Biochemist: The target is Glutaredoxin 2 from Acetobacter, possibly just one domain of it: MTSSTLYNLFLPRAACAPLPEFATTAARAYFLTKKEAATGPFFEILRDSEAGIGNLNVMLKMLAPLIRSPEAVNGTLSTDDIHLFAHLHSLSLVRGIVYPPAVEAYRQTMSRLSGVGLYDAIAA

The starting design is a 68-residue minibinder: MSLFEKIKKSKLVKKVIEKSKEKAEIKIKLIKIYAENYSLEFLDEIKEFEKKLLSDPDIKNFVKEKLN

Computed backbone of the complex, before any changes:
């Protein structure tokens, strides 16, 4: 999973999302200014999302057979789960992602085990 | 450099990840903290992530034990 593809999908959506990190208008404005300086205008990135979403859907199909169990990607809990679930958690803010059954079971199980909610209800 | 890249270079974070191989409960805590803060782009500085990491009493005690 490429971090830059996820980053471009996540940041513009996060800027518009009802997240607790944006308790103030000033916090949202600061986030927008800082992140757009690094990525370019979020409007353009959002407009061009379709290809990135497609690439991630292909990557999720390739990931699915590699998941040894919903409780641990490698069968035993490892540092790979730290990074993989962090990516899947951020990815849950992106509408249009299609999670194969194995990936769906994994991300739901990791959410339950960690106590971290997914963004599915506010996905854009 | 993104905050994510700065986190990868943090000596504290590297040490906690390395030592987490010894304890499953620390791995669960790291899974939680990374997931909650992979939107790490909300935090301005690596020090903010390190504070969140050390705010977990199990991780804090784990770090103290490994320094002793």
């Amino acid at each position: 999973m490429t971090s830059s593809t996820l980053y471009n999908l996540f940041l513009p959506r996060a800027a518009c999302a009802p997240l607790p990190e944006f308790a103030t208008t000033a916090a949202r404005a600061y986030f927008l200014t800082k992140k757009e300086a690094a990525t370019g205008p979020f409007f353009e990135i959002l407009r061009d999302s379709e290809a990135g979403i497609g690439n991630l859907n292909v990557m999720l199909k390739m990931l699915a057979p590699l998941i040894r169990s919903p409780e641990a990607v490698n069968g035993t809990l490892s540092t790979d789960d730290i990074h993989l679930f962090a990516h899947l958690h951020s990815l849950s803010l992106v509408r249009g992602i299609v999670y194969p059954p194995a990936v769906e079971a994994y991300r739901q199980t990791m959410s339950r085990l960690s106590g971290v909610g997914l963004y599915d209800a506010i996905a854009a | 450099m993104s905050l994510f890249e700065k986190i990868k270079k943090s000596k504290l974070v590297k040490k906690v990840i390395e030592k987490s191989k010894e304890k499953a409960e620390i791995k669960i805590k790291l899974i939680k903290i990374y997931a909650e803060n992979y939107s790490l782009e909300f935090l301005d500085e690596i020090k903010e992530f390190e504070k969140k990491l050390l705010s977990d009493p199990d991780i804090k005690n784990f770090v103290k034990e490994k320094l002793n």

Where does it sit?

Structural biologist: Mainly its third helix lies along the target's L77, I82, F85, A86 and H89 and reaches Y7 and F10. The following loop meets the target's E21, F22, K34 and K35. Every structure and change in binding here is computed, not measured.

Biochemist: Imagine the binder with K to L at position 27 and F to R at position 42. How does its affinity compare?

Structural biologist: It is predicted to be higher, and this candidate becomes the reference. In the third helix, L27 keeps the target's L77 and S78 and adds T79. In the loop, R42 trades phenylalanine's broad packing for a salt bridge to the target's E21. Either change could be responsible.

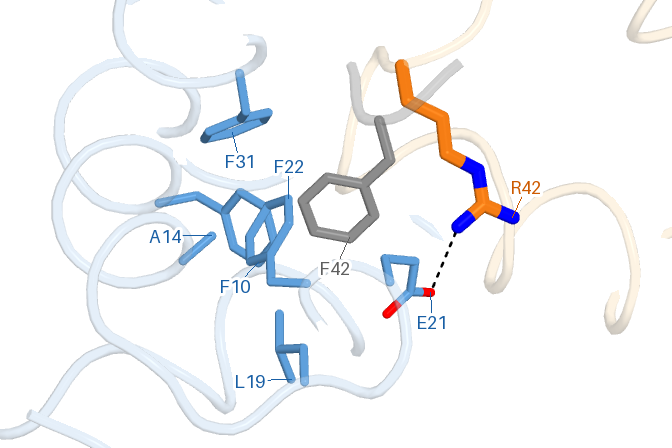
F to R at position 42 near the target's E21, F22 and F31, with the old side chain gray, the new one orange and target residues blue. These views use one predicted model apiece and draw its polar contacts as dashes; the text goes by what most predictions agree on, which may be fewer bonds.

Biochemist: Take A to P at position 24, I to K at 28, Y to F at 34 and S to V at 39. Does binding rise, fall or hold?

Structural biologist: It rises in the prediction, so all four are kept. V39 replaces hydrogen bonds to the target's H89 and S90 with packing, which may suit a spot beside its aromatic F10. F34 keeps the target's I82 but leaves H83, while positions 24 and 28 stay by L77. No change can be credited alone.

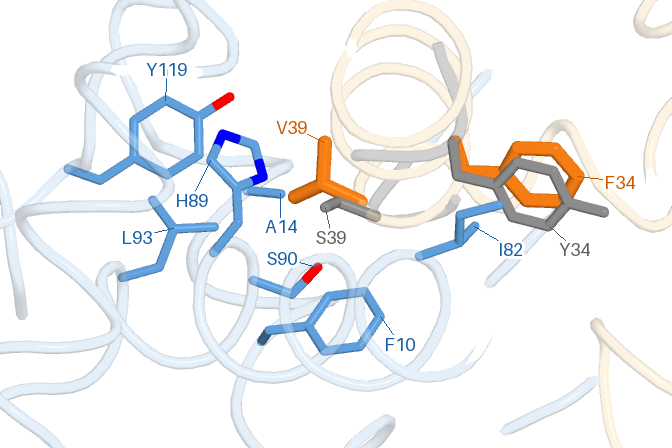
S to V at position 39 and Y to F at 34, with the target's F10, I82, H89 and S90.

Biochemist: Gain, loss or neutral for P to G at position 24, F to Y at 34, V to Y at 39 and E to D at 45?

Structural biologist: A large predicted loss. Y39 leaves the target's H89 for L6 and Y7, and the binder's first helix loses contacts, perhaps displaced by that ring. G24 still only grazes the target's L77, Y34 adds A86, and D45 drops a salt bridge to K34. The causes are entangled.

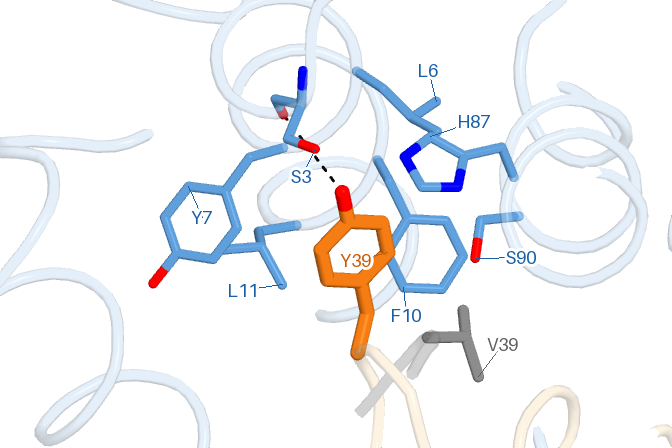
V to Y at position 39, with the target's L6, Y7, F10 and S90.

Biochemist: Suppose I claim that F to D at position 34 makes a better binder. Do you agree?

Structural biologist: No, it is predicted to bind far worse. D34 still touches the target's I82, but a carboxylate against a hydrocarbon side chain probably sheds water without compensation. The binder's F4 also loses the target's A86 and H87.

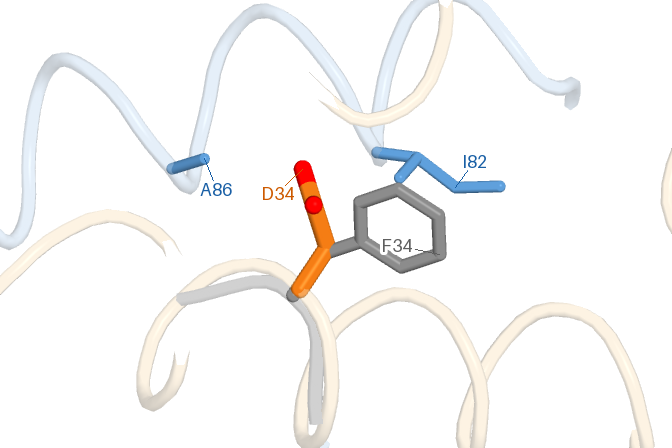
F to D at position 34, with the target's I82 and A86.

Biochemist: Do A to L at position 35, Y to A at 38, L to N at 40 and R to N at 42 weaken the interaction?

Structural biologist: Yes, severely in the model, and no reliable binding arrangement emerges. In the reference, A35 fits against the target's F85 and H89, while Y38 spans L6, Y7, F10, A86, H87 and S90. Crowding the first spot or emptying the second could explain it, though positions 40 and 42, by the target's E21, change too.

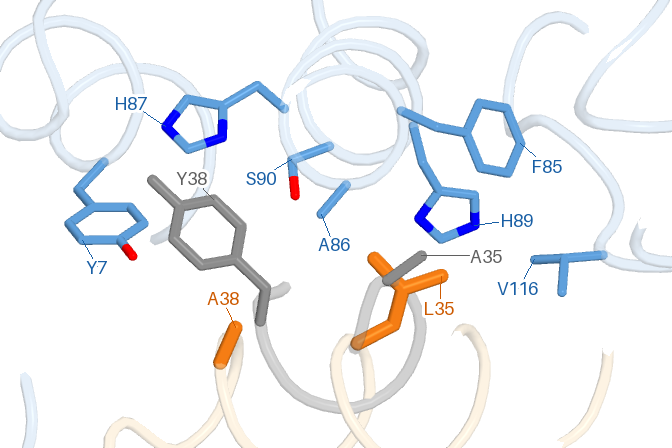
Y to A at position 38 and A to L at 35, with the target's Y7, F85, A86 and H89.

Biochemist: Is E to D at position 45, alone, expected to increase affinity?

Structural biologist: Yes, an increase is expected, and it joins the reference. The shorter loop residue loses its salt bridge to the target's K34 and finds no lasting partner, so the contacts don't explain the gain. It does suggest that the earlier candidate containing D45 suffered from its other changes.

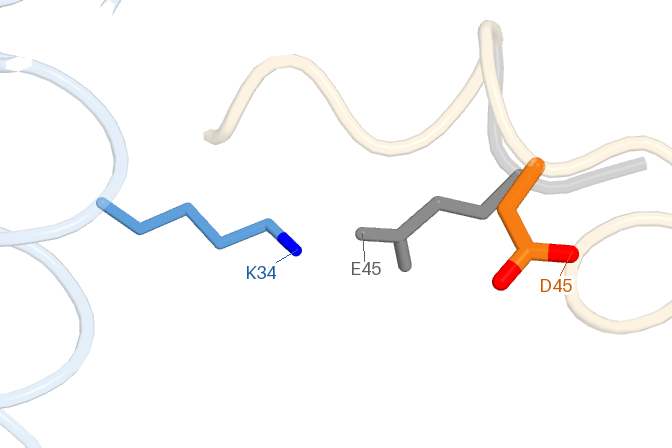
E to D at position 45, with the target's K34.

Biochemist: Picture P to T at position 24, A to N at 35, Y to L at 38 and L to E at 40. How does affinity compare?

Structural biologist: It is predicted to be far lower, with the binder's placement uncertain. Position 24 hardly contacts the target, but the others disturb close packing. A35 grows, Y38 loses its ring, and a charge replaces L40, which lies against the target's F22, F31 and acidic E21. Any of these might be costly.

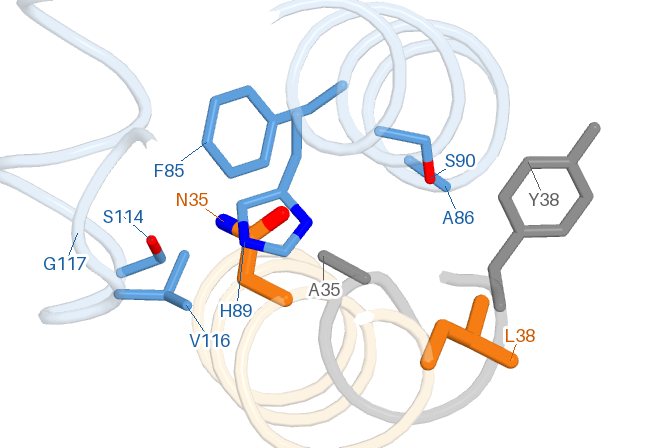
Y to L at position 38 and A to N at 35, overlaid on the earlier design's pose, with the target's F85, A86, H89 and S90.

Biochemist: Does L to Y at position 30 raise, lower or preserve binding?

Structural biologist: It lowers predicted binding sharply. The tyrosine still meets the target's I82, but the binder's L27 loses T79 and its A35 loses a backbone hydrogen bond to H89. I infer that the larger ring shifts the third helix.

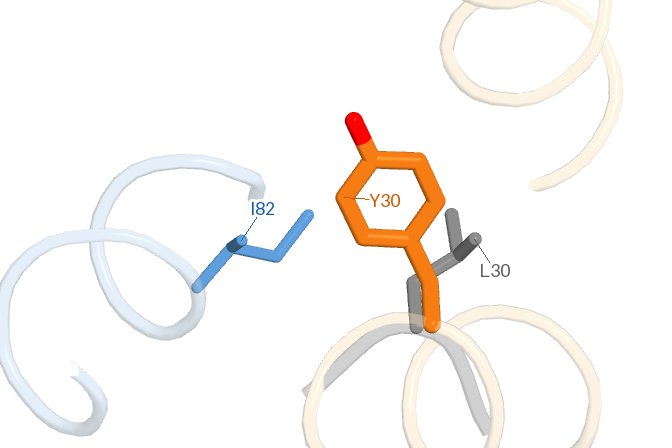
L to Y at position 30, with the target's I82.

Biochemist: How would you label I to T at position 7, V to I at 16, I to L at 17 and L to I at 43?

Structural biologist: A predicted gain, and all four carry forward. Only position 17, in the second helix, holds a steady contact, with the target's T79 both before and after. Elsewhere the binder's F4 gains the target's I82, and Y38 hydrogen-bonds to H87. Repacking within the binder may adjust the fit.

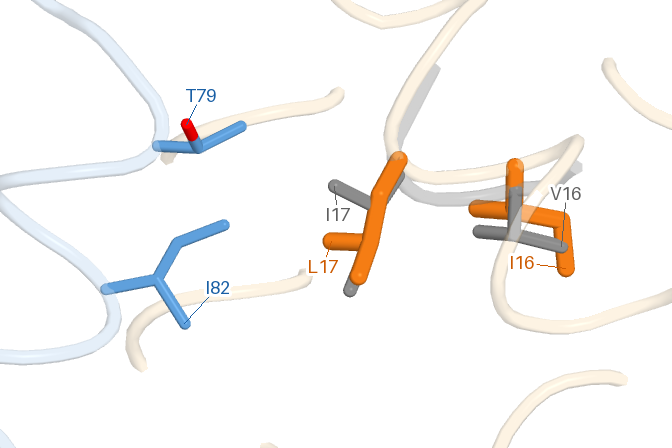
I to L at position 17 and V to I at 16, with the target's T79 and I82.

Biochemist: Say I claim that R to K at position 42 improves binding. Agree or disagree?

Structural biologist: Disagree; the prediction is about equal, so R42 stays. Lysine keeps the positive charge, the packing and the salt bridge to the target's E21.

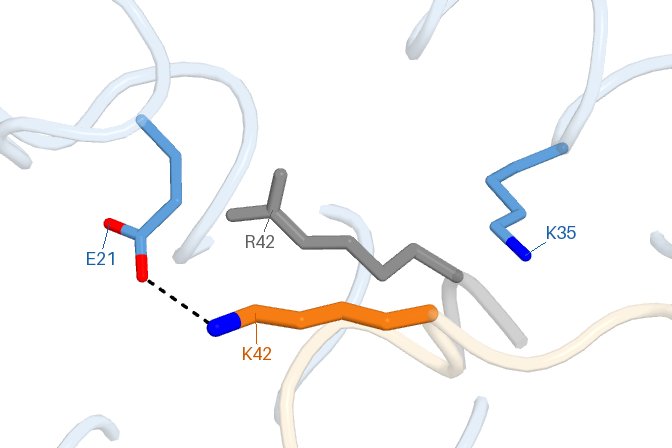
R to K at position 42, with the target's E21 and K35.

Biochemist: Does R to N at position 42 weaken the interaction?

Structural biologist: No, it is essentially unaffected in the model, and the reference stands. N42 leaves the target's E21 for F31, and the binder's E41 loses its salt bridge to K35. These charge pairs apparently add little, perhaps because water competes for them.

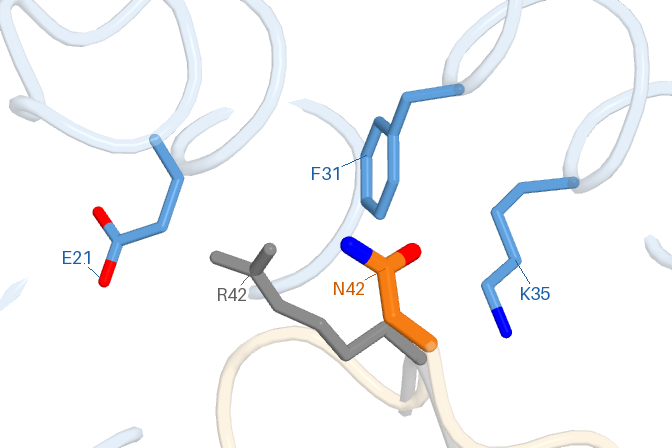
R to N at position 42, with the target's E21, F31 and K35.

Biochemist: Should Y to M at position 38 with D to I at 44 increase affinity?

Structural biologist: No, a decrease is expected. M38 keeps much of the packing but loses the target's L6 and S90 and the hydrogen bond to H87. I44 exchanges a salt bridge to the target's K34 for contact with its Y30. Either could account for the drop.

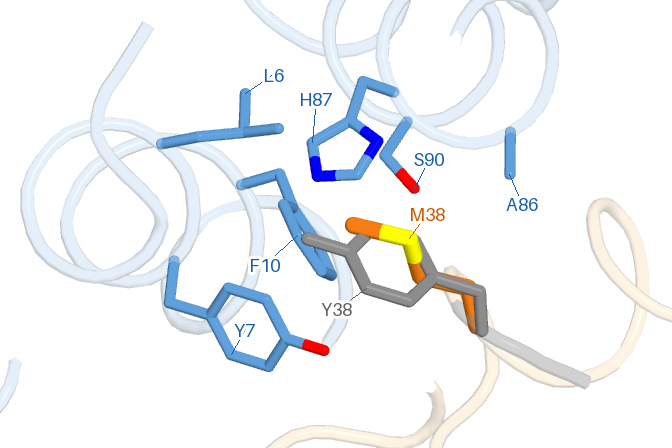
Y to M at position 38, with the target's L6, F10, H87 and S90.

Biochemist: Imagine changing only K to F at position 32. Where does affinity end up?

Structural biologist: Far below the reference, by prediction. F32 keeps the target's V116 and adds G115, yet farther along, the binder's Y38 loses the target's Y7 and its hydrogen bond to H87. A rigid ring against this target loop may tilt the helix where flexible lysine does not.

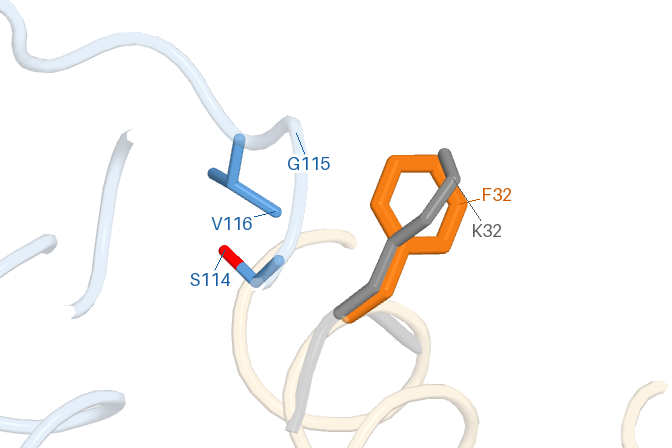
K to F at position 32, with the target's G115 and V116.

Biochemist: Do L to A at position 27 and L to E at 30 raise, lower or preserve binding?

Structural biologist: They lower it greatly in the prediction, leaving no dependable docked structure. The leucines cover the target's L77, S78, T79 and I82. Shrinking one and charging the other plausibly dismantles that patch, though their effects aren't separated.

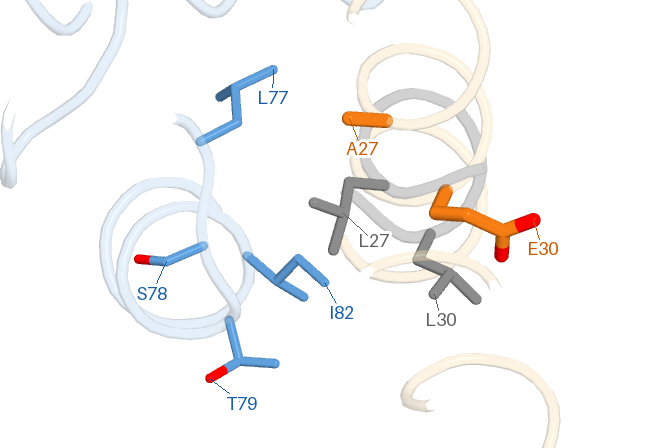
L to A at position 27 and L to E at 30, with the target's L77, T79 and I82.

Biochemist: Is L to F at position 3 a gain, a loss or neutral?

Structural biologist: A predicted gain, giving a new reference. In the first helix, L3 has no steady target contact, whereas F3 makes a backbone hydrogen bond to the target's Y7. The ring may help position the backbone, but other contacts disappear, including the hydrogen bond from the binder's Y38 to H87, so the explanation is incomplete.

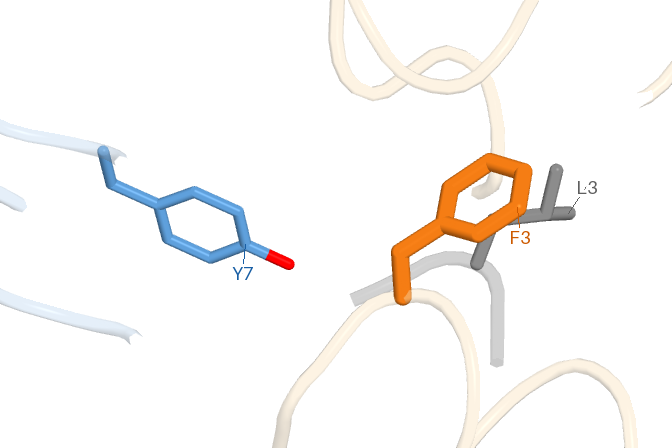
L to F at position 3, with the target's Y7.

Biochemist: Would you agree that V to P at position 39 with R to K at 42 binds better?

Structural biologist: No, predicted binding is far worse. K42 pairs with the target's E21 and was neutral earlier, which points to proline. P39 loses the target's H89, while the neighbouring Y38 and L40 lose F10 and F22 respectively. Lacking a backbone NH, proline probably distorts the end of the helix.

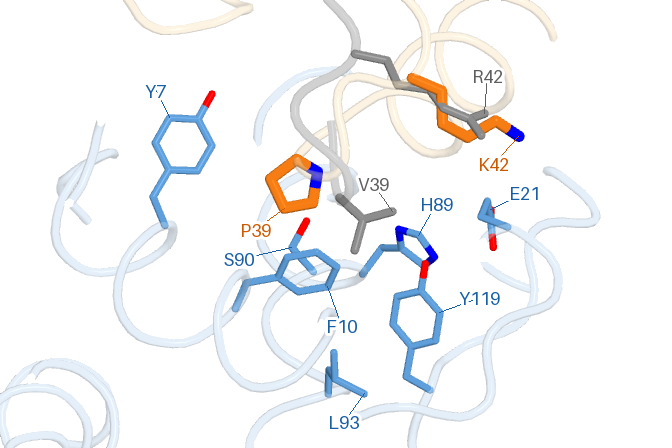
V to P at position 39 and R to K at 42, with the target's F10, E21, H89 and S90.

Biochemist: Do F to L at position 3, Y to I at 38, V to W at 39 and L to F at 40 weaken the interaction?

Structural biologist: Yes, greatly, according to the model. L3 loses the bond to the target's Y7, and I38 only brushes A86, H87 and S90. W39 trades H89 and S90 for F10, and F40 loses F22 and F31. The new shapes seem to fit poorly, with no single culprit isolated.

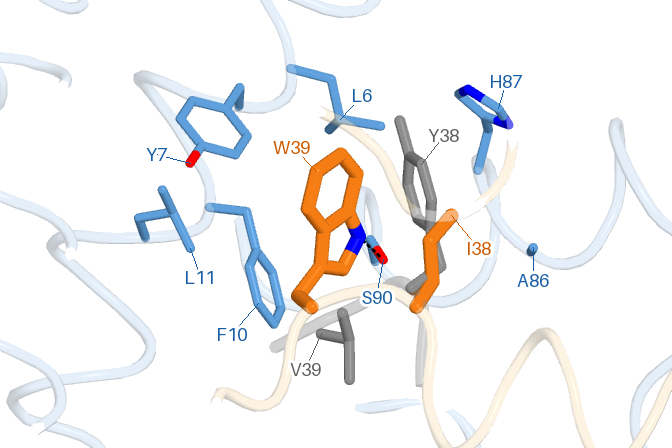
V to W at position 39 and Y to I at 38, with the target's F10, A86, H87 and S90.

Biochemist: Which design is best overall, and what does this target want?

Structural biologist: The reference carrying F3, predicted to bind far better than the start, with a confidently modelled interface: MSFFEKTKKSKLVKKILEKSKEKPEILKKLIKIFAENYVLERIDDIKEFEKKLLSDPDIKNFVKEKLN

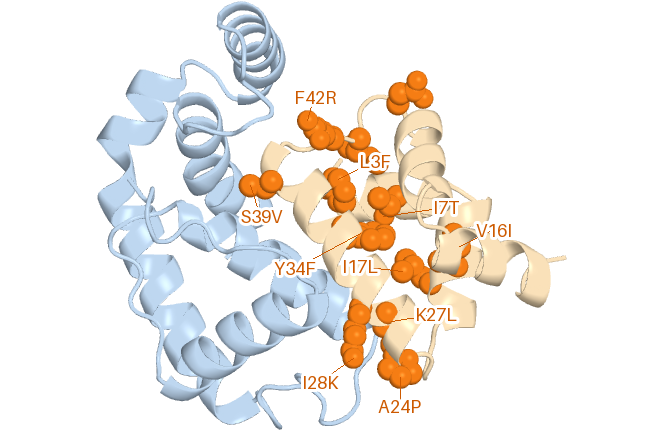
The final complex, target pale blue and binder pale orange, with side chains that differ from the start as orange spheres.

Structural biologist: The predictions favor a closely fitted, largely nonpolar third helix. Binder L27, L30, I31 and F34 cover the target's L77 to F85 region, and small A35 sits against F85 and H89. Y38 bridges two target helices, compact V39 meets H89 and S90, and L40 rests on F22 and F31. The evidence for positions 27, 35 and 38 to 40 comes from combined changes, and I31 is never varied.

Beyond that core, the predictions favor F at binder position 3 and D at 45, while 42 accepts R, K or N. They argue against an acid at 34, aromatic rings at 30 or 32, and probably proline or large rings at 39. An added contact or salt bridge does not guarantee better predicted binding.